Side-chain replacements in a nanobody against an L7Ae-like protein

The target is a bacterial 50S ribosomal protein L7Ae-like protein: MLPGEVCFFKARFSGGERRTDDRMEMLKSGASKVVGTRQVLRALKAGRLSRAYVGNDADTYIYQQVVRAAEEAGVPCVRVATMKELGMLCGVAVPAAAAGVLR

The starting binder is a nanobody: QVQLQESGGGLVQAGGSLRLSCAASRSISSFSSINWYRQPPGMQRELVATIFSNGSTYYADSVKGRFTISRDRARNTVYLQMNSLKPEDTGVYYCNANLLIKGQGIIKDYWGQGTQVTVSS

A model of the two together, with the target as the first chain:
């Protein structure tokens, strides 16, 4: 993931009205998701994720763990404005610090 | 394994109302959330409304105050009441359910086949 791609990607996920179409593509029908920091980190180590997500308001330690693990796995890591929004995108009522799409 | 069946779509005049139903083949209490999406002509699918297992709801800004998502656990059915319909609400409406696989943190998506809503001027 190039730095410019990350910035452009964040703008696409800024909570804009139509910005969810790329996020919907990654969450499209038939794709399973992993939710929860421990589960995401495990899945990244096992090479099972095609994309990772982290809440921008997550605890700094958790945020850094997810970003580092995604980098080491060669997997794009997308920042989502809040953990509440990330939980909602995964279909859970509670905030989620991290999530991922399974290959 | 999980089947979702939408119904209630049709042609309606602007300003009118429709009620969509999504019947599930298993208890709707087992899903972490149930969602309505729509796909306008020539556009990508977009989230419209969500009802979570705890009863809380979410609505897209474009439908707030006009659409209401609700559920009937006894009938394993989720509804979308659509009032004050506009031509831009035209599209195929899909029911989607998220099933959390406890212990693994895996969430599976299930989709219905969609129901057409057409709002004429």

The site on the target combines a strand, K33 to V35, the loop leading into it, and a helix end and loop spanning M88 to A93. Initially, the binder's CDR3 pairs its backbone with the strand, while CDR1 and CDR2 gather around target G91. Numbering runs sequentially along each chain and follows no antibody scheme. All structures and changes in binding here are computed, not measured. Each variant is made from and compared with the incumbent, the best design so far, and every replacement is in the binder.

Variant 1. F52W+Y58W+N98D alters two CDR2 aromatics and a CDR3 amide. F52 rests on target M88 and G91 to A93, Y58 on M88, and N98 on G91. The variant is predicted to weaken binding greatly, and no reliable pose emerges. Two larger rings may crowd this surface, or the new carboxylate may lack a partner. The starting design remains the incumbent.

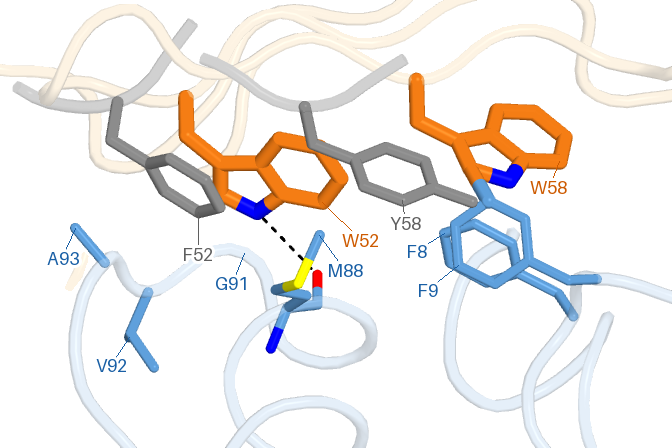
F52W and Y58W near target M88 and G91 to A93, with old side chains gray, new ones orange and target residues blue. Throughout, dashed lines are the polar contacts of just the one model drawn; the text follows the consensus of the predictions, so the two can differ.

Variant 2. L100R+G103R+G105A lies entirely in CDR3. L100 grazes target V35, while the backbones of G103 and G105 hydrogen-bond to Q39 and V35, respectively. Together they are predicted to strengthen binding greatly, and all three are kept. The pose shifts: R100 brushes target V92, A105 brushes K33 to V35, and R103 has no consistent partner. Binder N96 and D109 now reach target K28, and binder K108 meets G30. Replacing two glycines may stiffen the loop, but no single replacement can be credited.

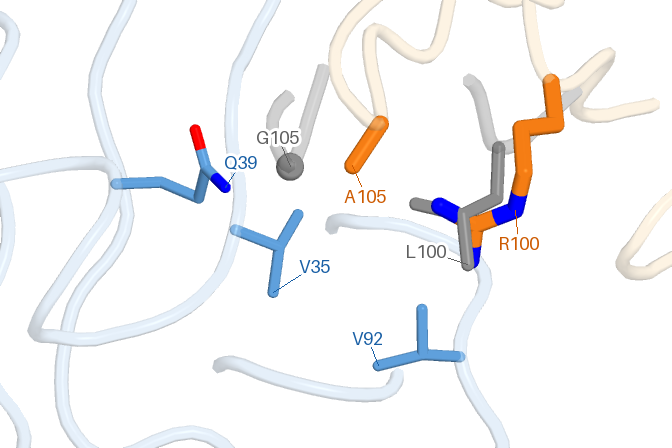
G105A and L100R with target V35, Q39 and V92.

Variant 3. In N98T+I106E+I107W, the original N98 contacts target G91, I106 contacts target S32 and L102, and I107 lies against K33, sharing a backbone hydrogen bond with it. Predicted binding is much weaker, with no dependable pose, and the variant is dropped. A charge and a bulky ring may disrupt the strand pairing.

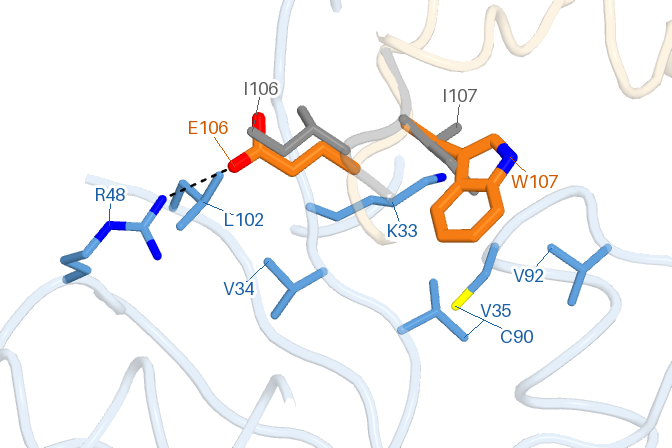
I107W and I106E near target K33 to V35, C90 and L102.

Variant 4. F52Y+Y58K+I107N changes the residues covering target V92 and A93, M88, and K33, respectively. It is predicted to weaken binding sharply, and the incumbent stays. No pose is trustworthy, though added polarity at three packing positions is a plausible cause.

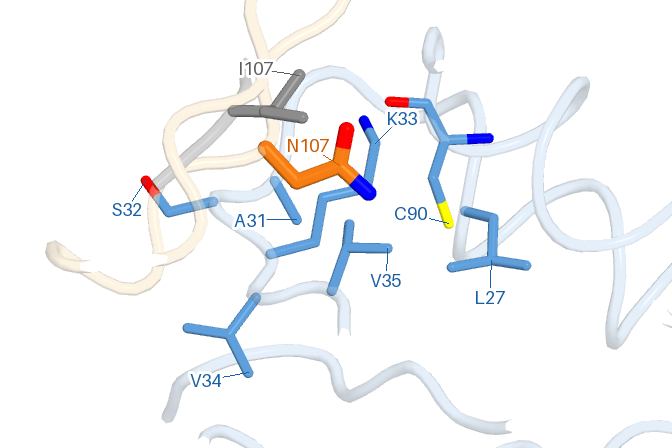
I107N near target K33, V35 and C90, with the two designs superimposed.

Variant 5. S32P+S33M+N54E replaces binder S32, which hydrogen-bonds to the backbone of target G91, S33, which sits against that glycine, and N54, which skims A93. The prediction is far weaker binding and an uncertain pose, so none is kept. Proline has neither a hydroxyl nor a backbone NH to donate, which may cost the bond to G91.

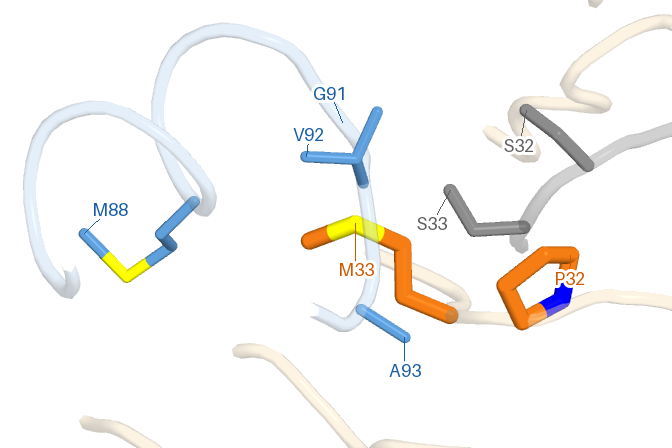
S33M and S32P beside target M88 and G91 to A93.

Variant 6. F52L+Y58L+I106P exchanges the rings on target V92, A93 and M88, along with the isoleucine on target S32 and L102. This set is predicted to weaken binding greatly and is discarded without a settled pose. Leucines may cover too little surface, and proline may distort the CDR3 strand.

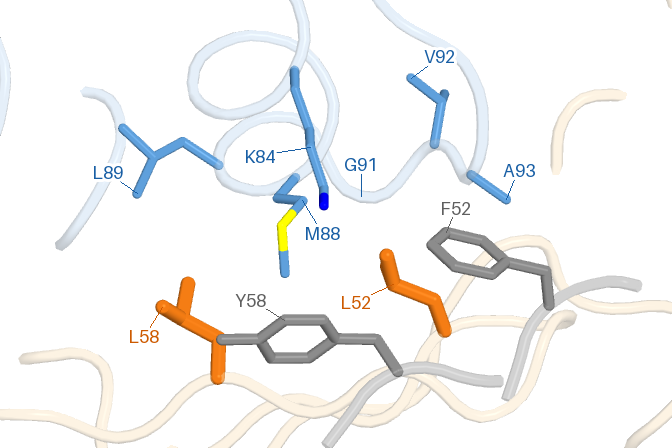
F52L and Y58L near target M88, L89, V92 and A93.

Variant 7. N96F+I107F+D109E involves N96, hydrogen-bonded to target K28, and I107, paired with K33. D109 forms salt bridges with both lysines and bonds to the G30 backbone. Modelled binding falls steeply, no clear pose is found, and the incumbent holds. Although glutamate keeps the charge, three larger side chains may not fit this polar network.

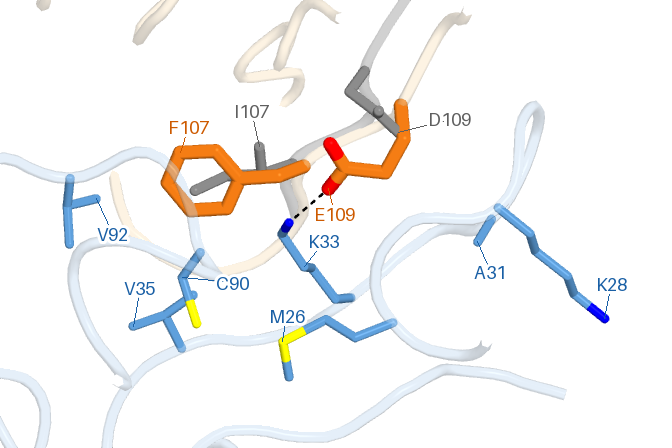
D109E and I107F near target K28, K33, V35 and C90.

Variant 8. F52I+N98A+I106V trims side chains that touch target V92 and A93, G91, and S32 and L102, respectively. It is predicted to weaken binding substantially and is set aside. Lost packing could be responsible, but there is no credible pose to show where.

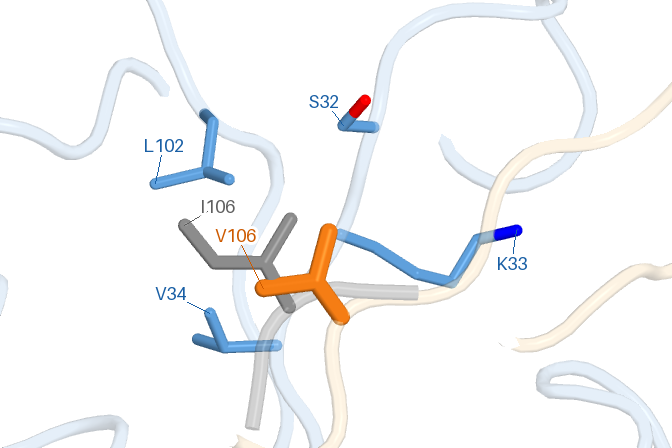
I106V beside target S32 to V34 and L102.

Variant 9. S33I stands alone, replacing the CDR1 serine that lies against target G91. It is predicted to weaken binding greatly, leaves the pose undetermined, and is not kept. The branched side chain may be hard to accommodate as this incumbent sits on the target.

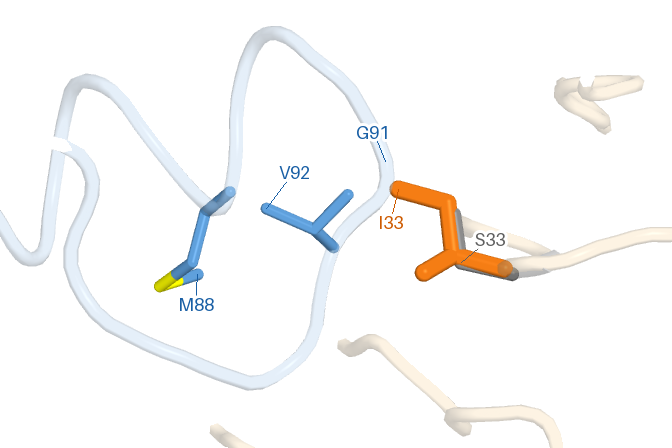
S33I near target M88, G91 and V92, with the two designs superimposed.

Variant 10. F52Y+Y58V+K108V alters the contacts with target V92 and A93, M88, and G30, respectively. Binding is expected to be much weaker, and the incumbent is unchanged. With no reliable pose the cause is unclear, though every variant so far that changes the CDR2 aromatics has fared poorly.

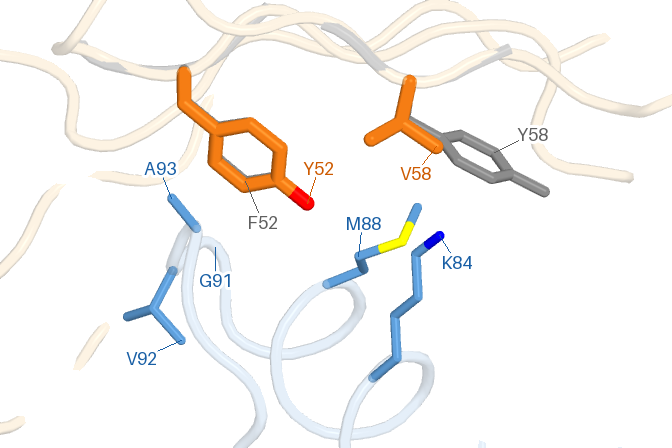
F52Y and Y58V near target M88 and G91 to A93, with the two designs superimposed.

Variant 11. S33I+I107V+D109S changes the serine on target G91, the isoleucine paired with K33, and the aspartate bridging K28 and K33. The combination is predicted to strengthen binding and becomes the incumbent. It adopts a different pose, in which I33 contacts G91 and V107 keeps the backbone bond to K33. S109 gives up the salt bridges but hydrogen-bonds to target G30 and S32 and rests on A31. Since S33I alone was unfavorable, the smaller CDR3 residues probably permit an arrangement that accommodates it.

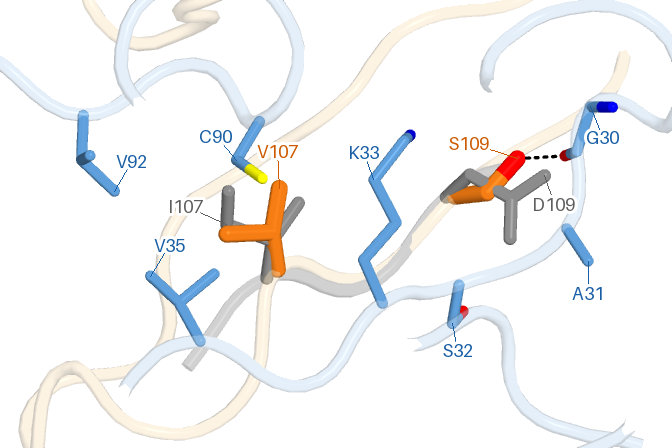
D109S and I107V with target G30 to K33, V35 and C90, the two designs superimposed.

Variant 12. R100V replaces the CDR3 arginine that now leans on target V92. It is predicted to strengthen binding and is carried forward. V100 keeps that contact and binder Q104 also reaches V92, although F52 loses target L27 and L89. A compact nonpolar side chain probably suits the target valine better than a long charged one, and may leave room for Q104.

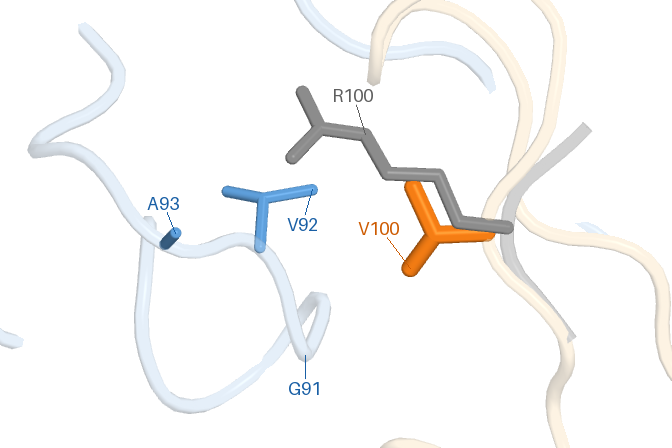
R100V beside target G91, V92 and A93.

Variant 13. I33Y+N98W+V107R enlarges I33, on target G91, and N98 and V107, both now hydrogen-bonded to K33. The prediction is a large loss of binding with no convincing pose, so the incumbent stays. Crowding is likely, and the arginine would bring positive charge close to the target lysine.

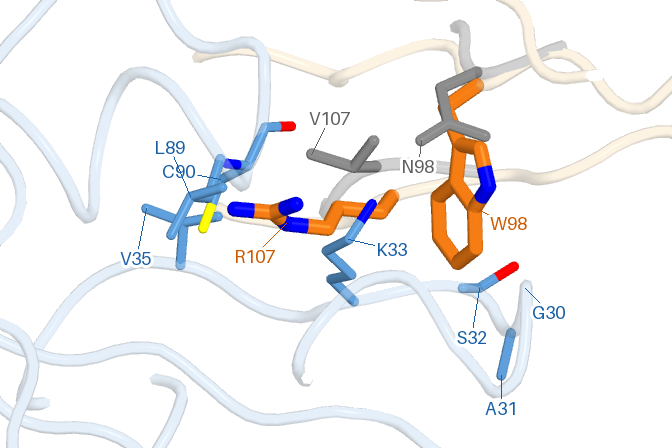
V107R and N98W near target G30 to K33 and C90, with the two designs superimposed.

Variant 14. V107Q changes only the valine whose backbone pairs with target K33. It is predicted to weaken binding greatly and is dropped. Q107 retains the pairing and adds a hydrogen bond to the C90 backbone, but binder S32 loses its bond to G91, I33 moves from G91 to C90, and Y37 leaves G30. The longer polar side chain seems to disturb its neighbors more than the new contacts repay.

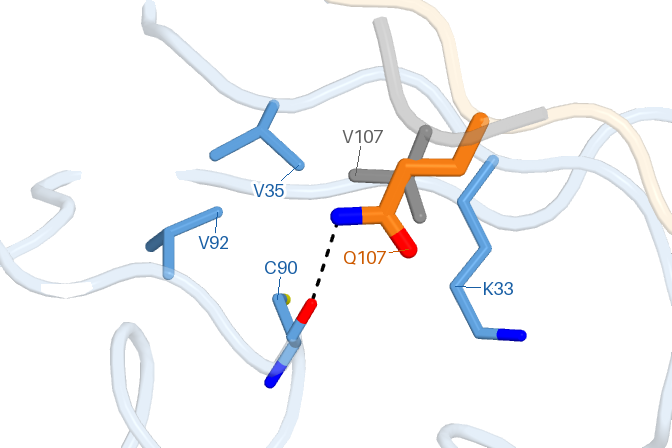
V107Q among target K33, V35, C90 and V92.

Variant 15. F52R replaces the ring that in this pose lies on target M24 and M88. Predicted binding is far weaker, and F52 is retained. The arginine hydrogen-bonds to the M88 backbone, but packing on both methionines disappears, and binder L47 and T50 also lose M24. One polar bond apparently cannot substitute for this hydrophobic cluster.

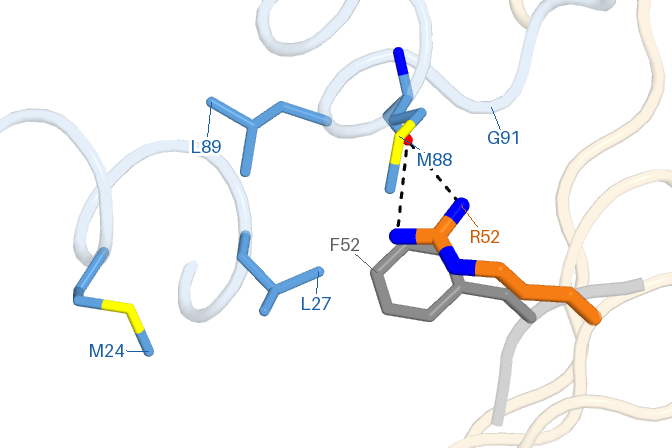
R52 in place of F52, near target M24, L27, M88 and L89.

Variant 16. S109D restores the original aspartate where serine nestles against target G30, A31 and S32. The reversal is predicted to weaken binding sharply, yields no dependable pose, and is discarded. Aspartate had lysine partners in the earlier arrangement, but here it would probably face backbone carbonyls, to which it cannot donate as a hydroxyl can.

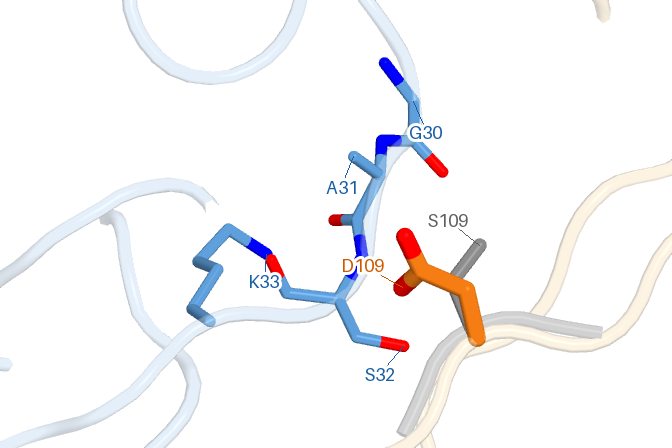
S109D beside target G30 to K33, with the two designs superimposed.

Variant 17. S32T adds a methyl group to the CDR1 serine that touches target G91 and bonds to its backbone. Predicted binding is essentially unchanged, and the incumbent keeps serine. T32 preserves both interactions, and F52 picks up target L89. The shared hydroxyl may be what matters here.

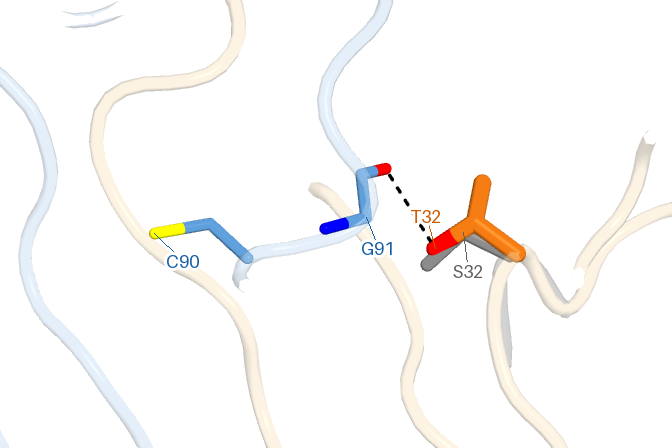
S32T next to target C90 and G91.

Variant 18. A105D+I106V+V107I spans the paired CDR3 strand. A105 bonds to the backbone of target V35 and touches Q39, I106 lies on V34, and V107 bonds to K33. The variant is predicted to weaken binding greatly and is not kept. Both backbone bonds survive, and I107 adds contacts with K33, V35 and C90, but D105 presses on V35 and V106 only skims V34. A charge against valine or the thinner packing may be responsible, though the contacts do not settle it.

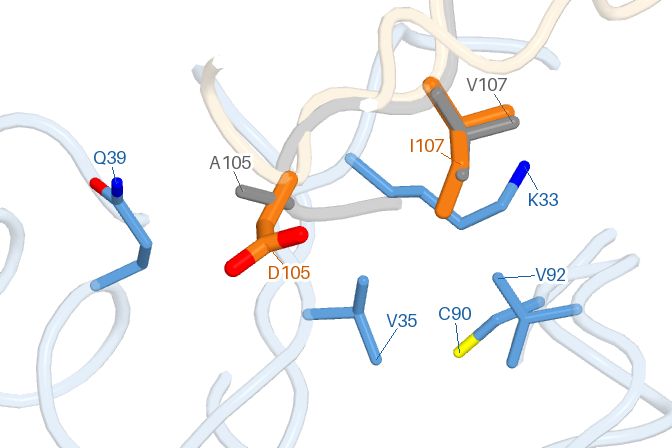
V107I and A105D with target K33, V35, Q39 and C90.

Variant 19. Y58F+I106T+S109T changes Y58 on target M24, I106 on V34, and S109 on the G30 to S32 loop. Modelled binding is much weaker, so the incumbent stands. The pose shifts: F58 leaves M24 and merely grazes target F8, T106 meets K33 and V34, and T109 bonds to G30, A31 and K33. Binder Y37 loses both L27 and G30. These modest changes may together unseat the framework contacts.

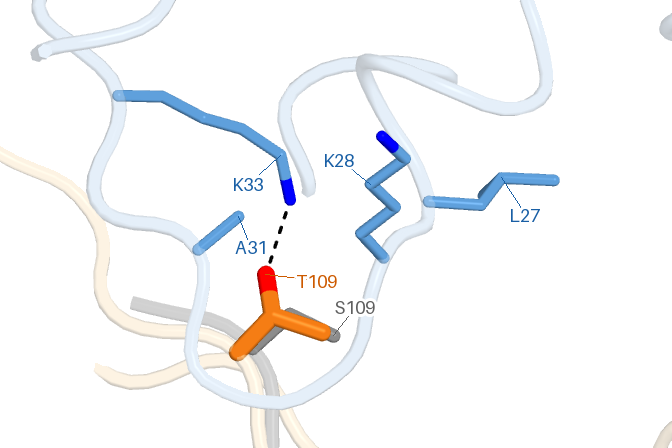
S109T near target L27, K28, A31 and K33, with the two designs superimposed.

The best design overall is variant 12: QVQLQESGGGLVQAGGSLRLSCAASRSISSFSIINWYRQPPGMQRELVATIFSNGSTYYADSVKGRFTISRDRARNTVYLQMNSLKPEDTGVYYCNANLVIKRQAIVKSYWGQGTQVTVSS

It carries S33I+L100V+G103R+G105A+I107V+D109S relative to the start, has a confidently modelled interface, and is predicted to bind far more strongly.

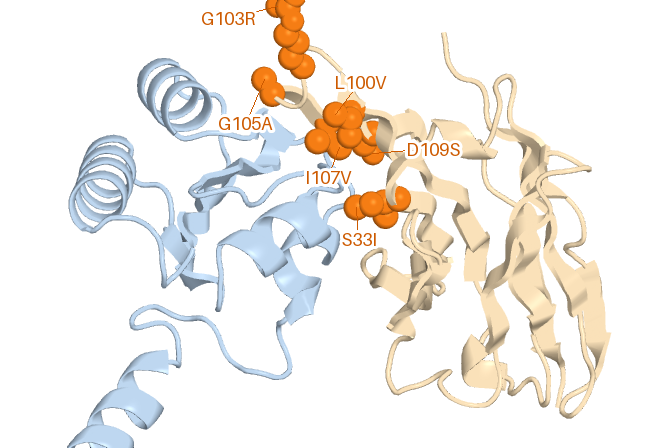
The final complex, with the target pale blue, the binder pale orange and side chains that differ from the start as orange spheres.

The predictions favor a CDR3 that pairs with the target strand through the backbones of A105 and V107, with I106 covering target V34. They favor compact nonpolar residues at binder 107 and at 100, which shares target V92 with Q104. In this pose, binder 109 suits serine against the G30 to S32 loop, N98 bonds to target K33, and framework Y37 and W111 meet G30.

Target M24 and M88 call for hydrophobic cover from binder F52, supported at M24 by L47, T50 and Y58. Target G91 accepts serine or threonine at binder 32, and isoleucine at 33 appears to depend on the accompanying CDR3 replacements. In the final pose, the predictions argue against arginine at 52, a long polar residue at 107 and aspartate at 109, and against gaining a hydrogen bond at the expense of the surrounding fit.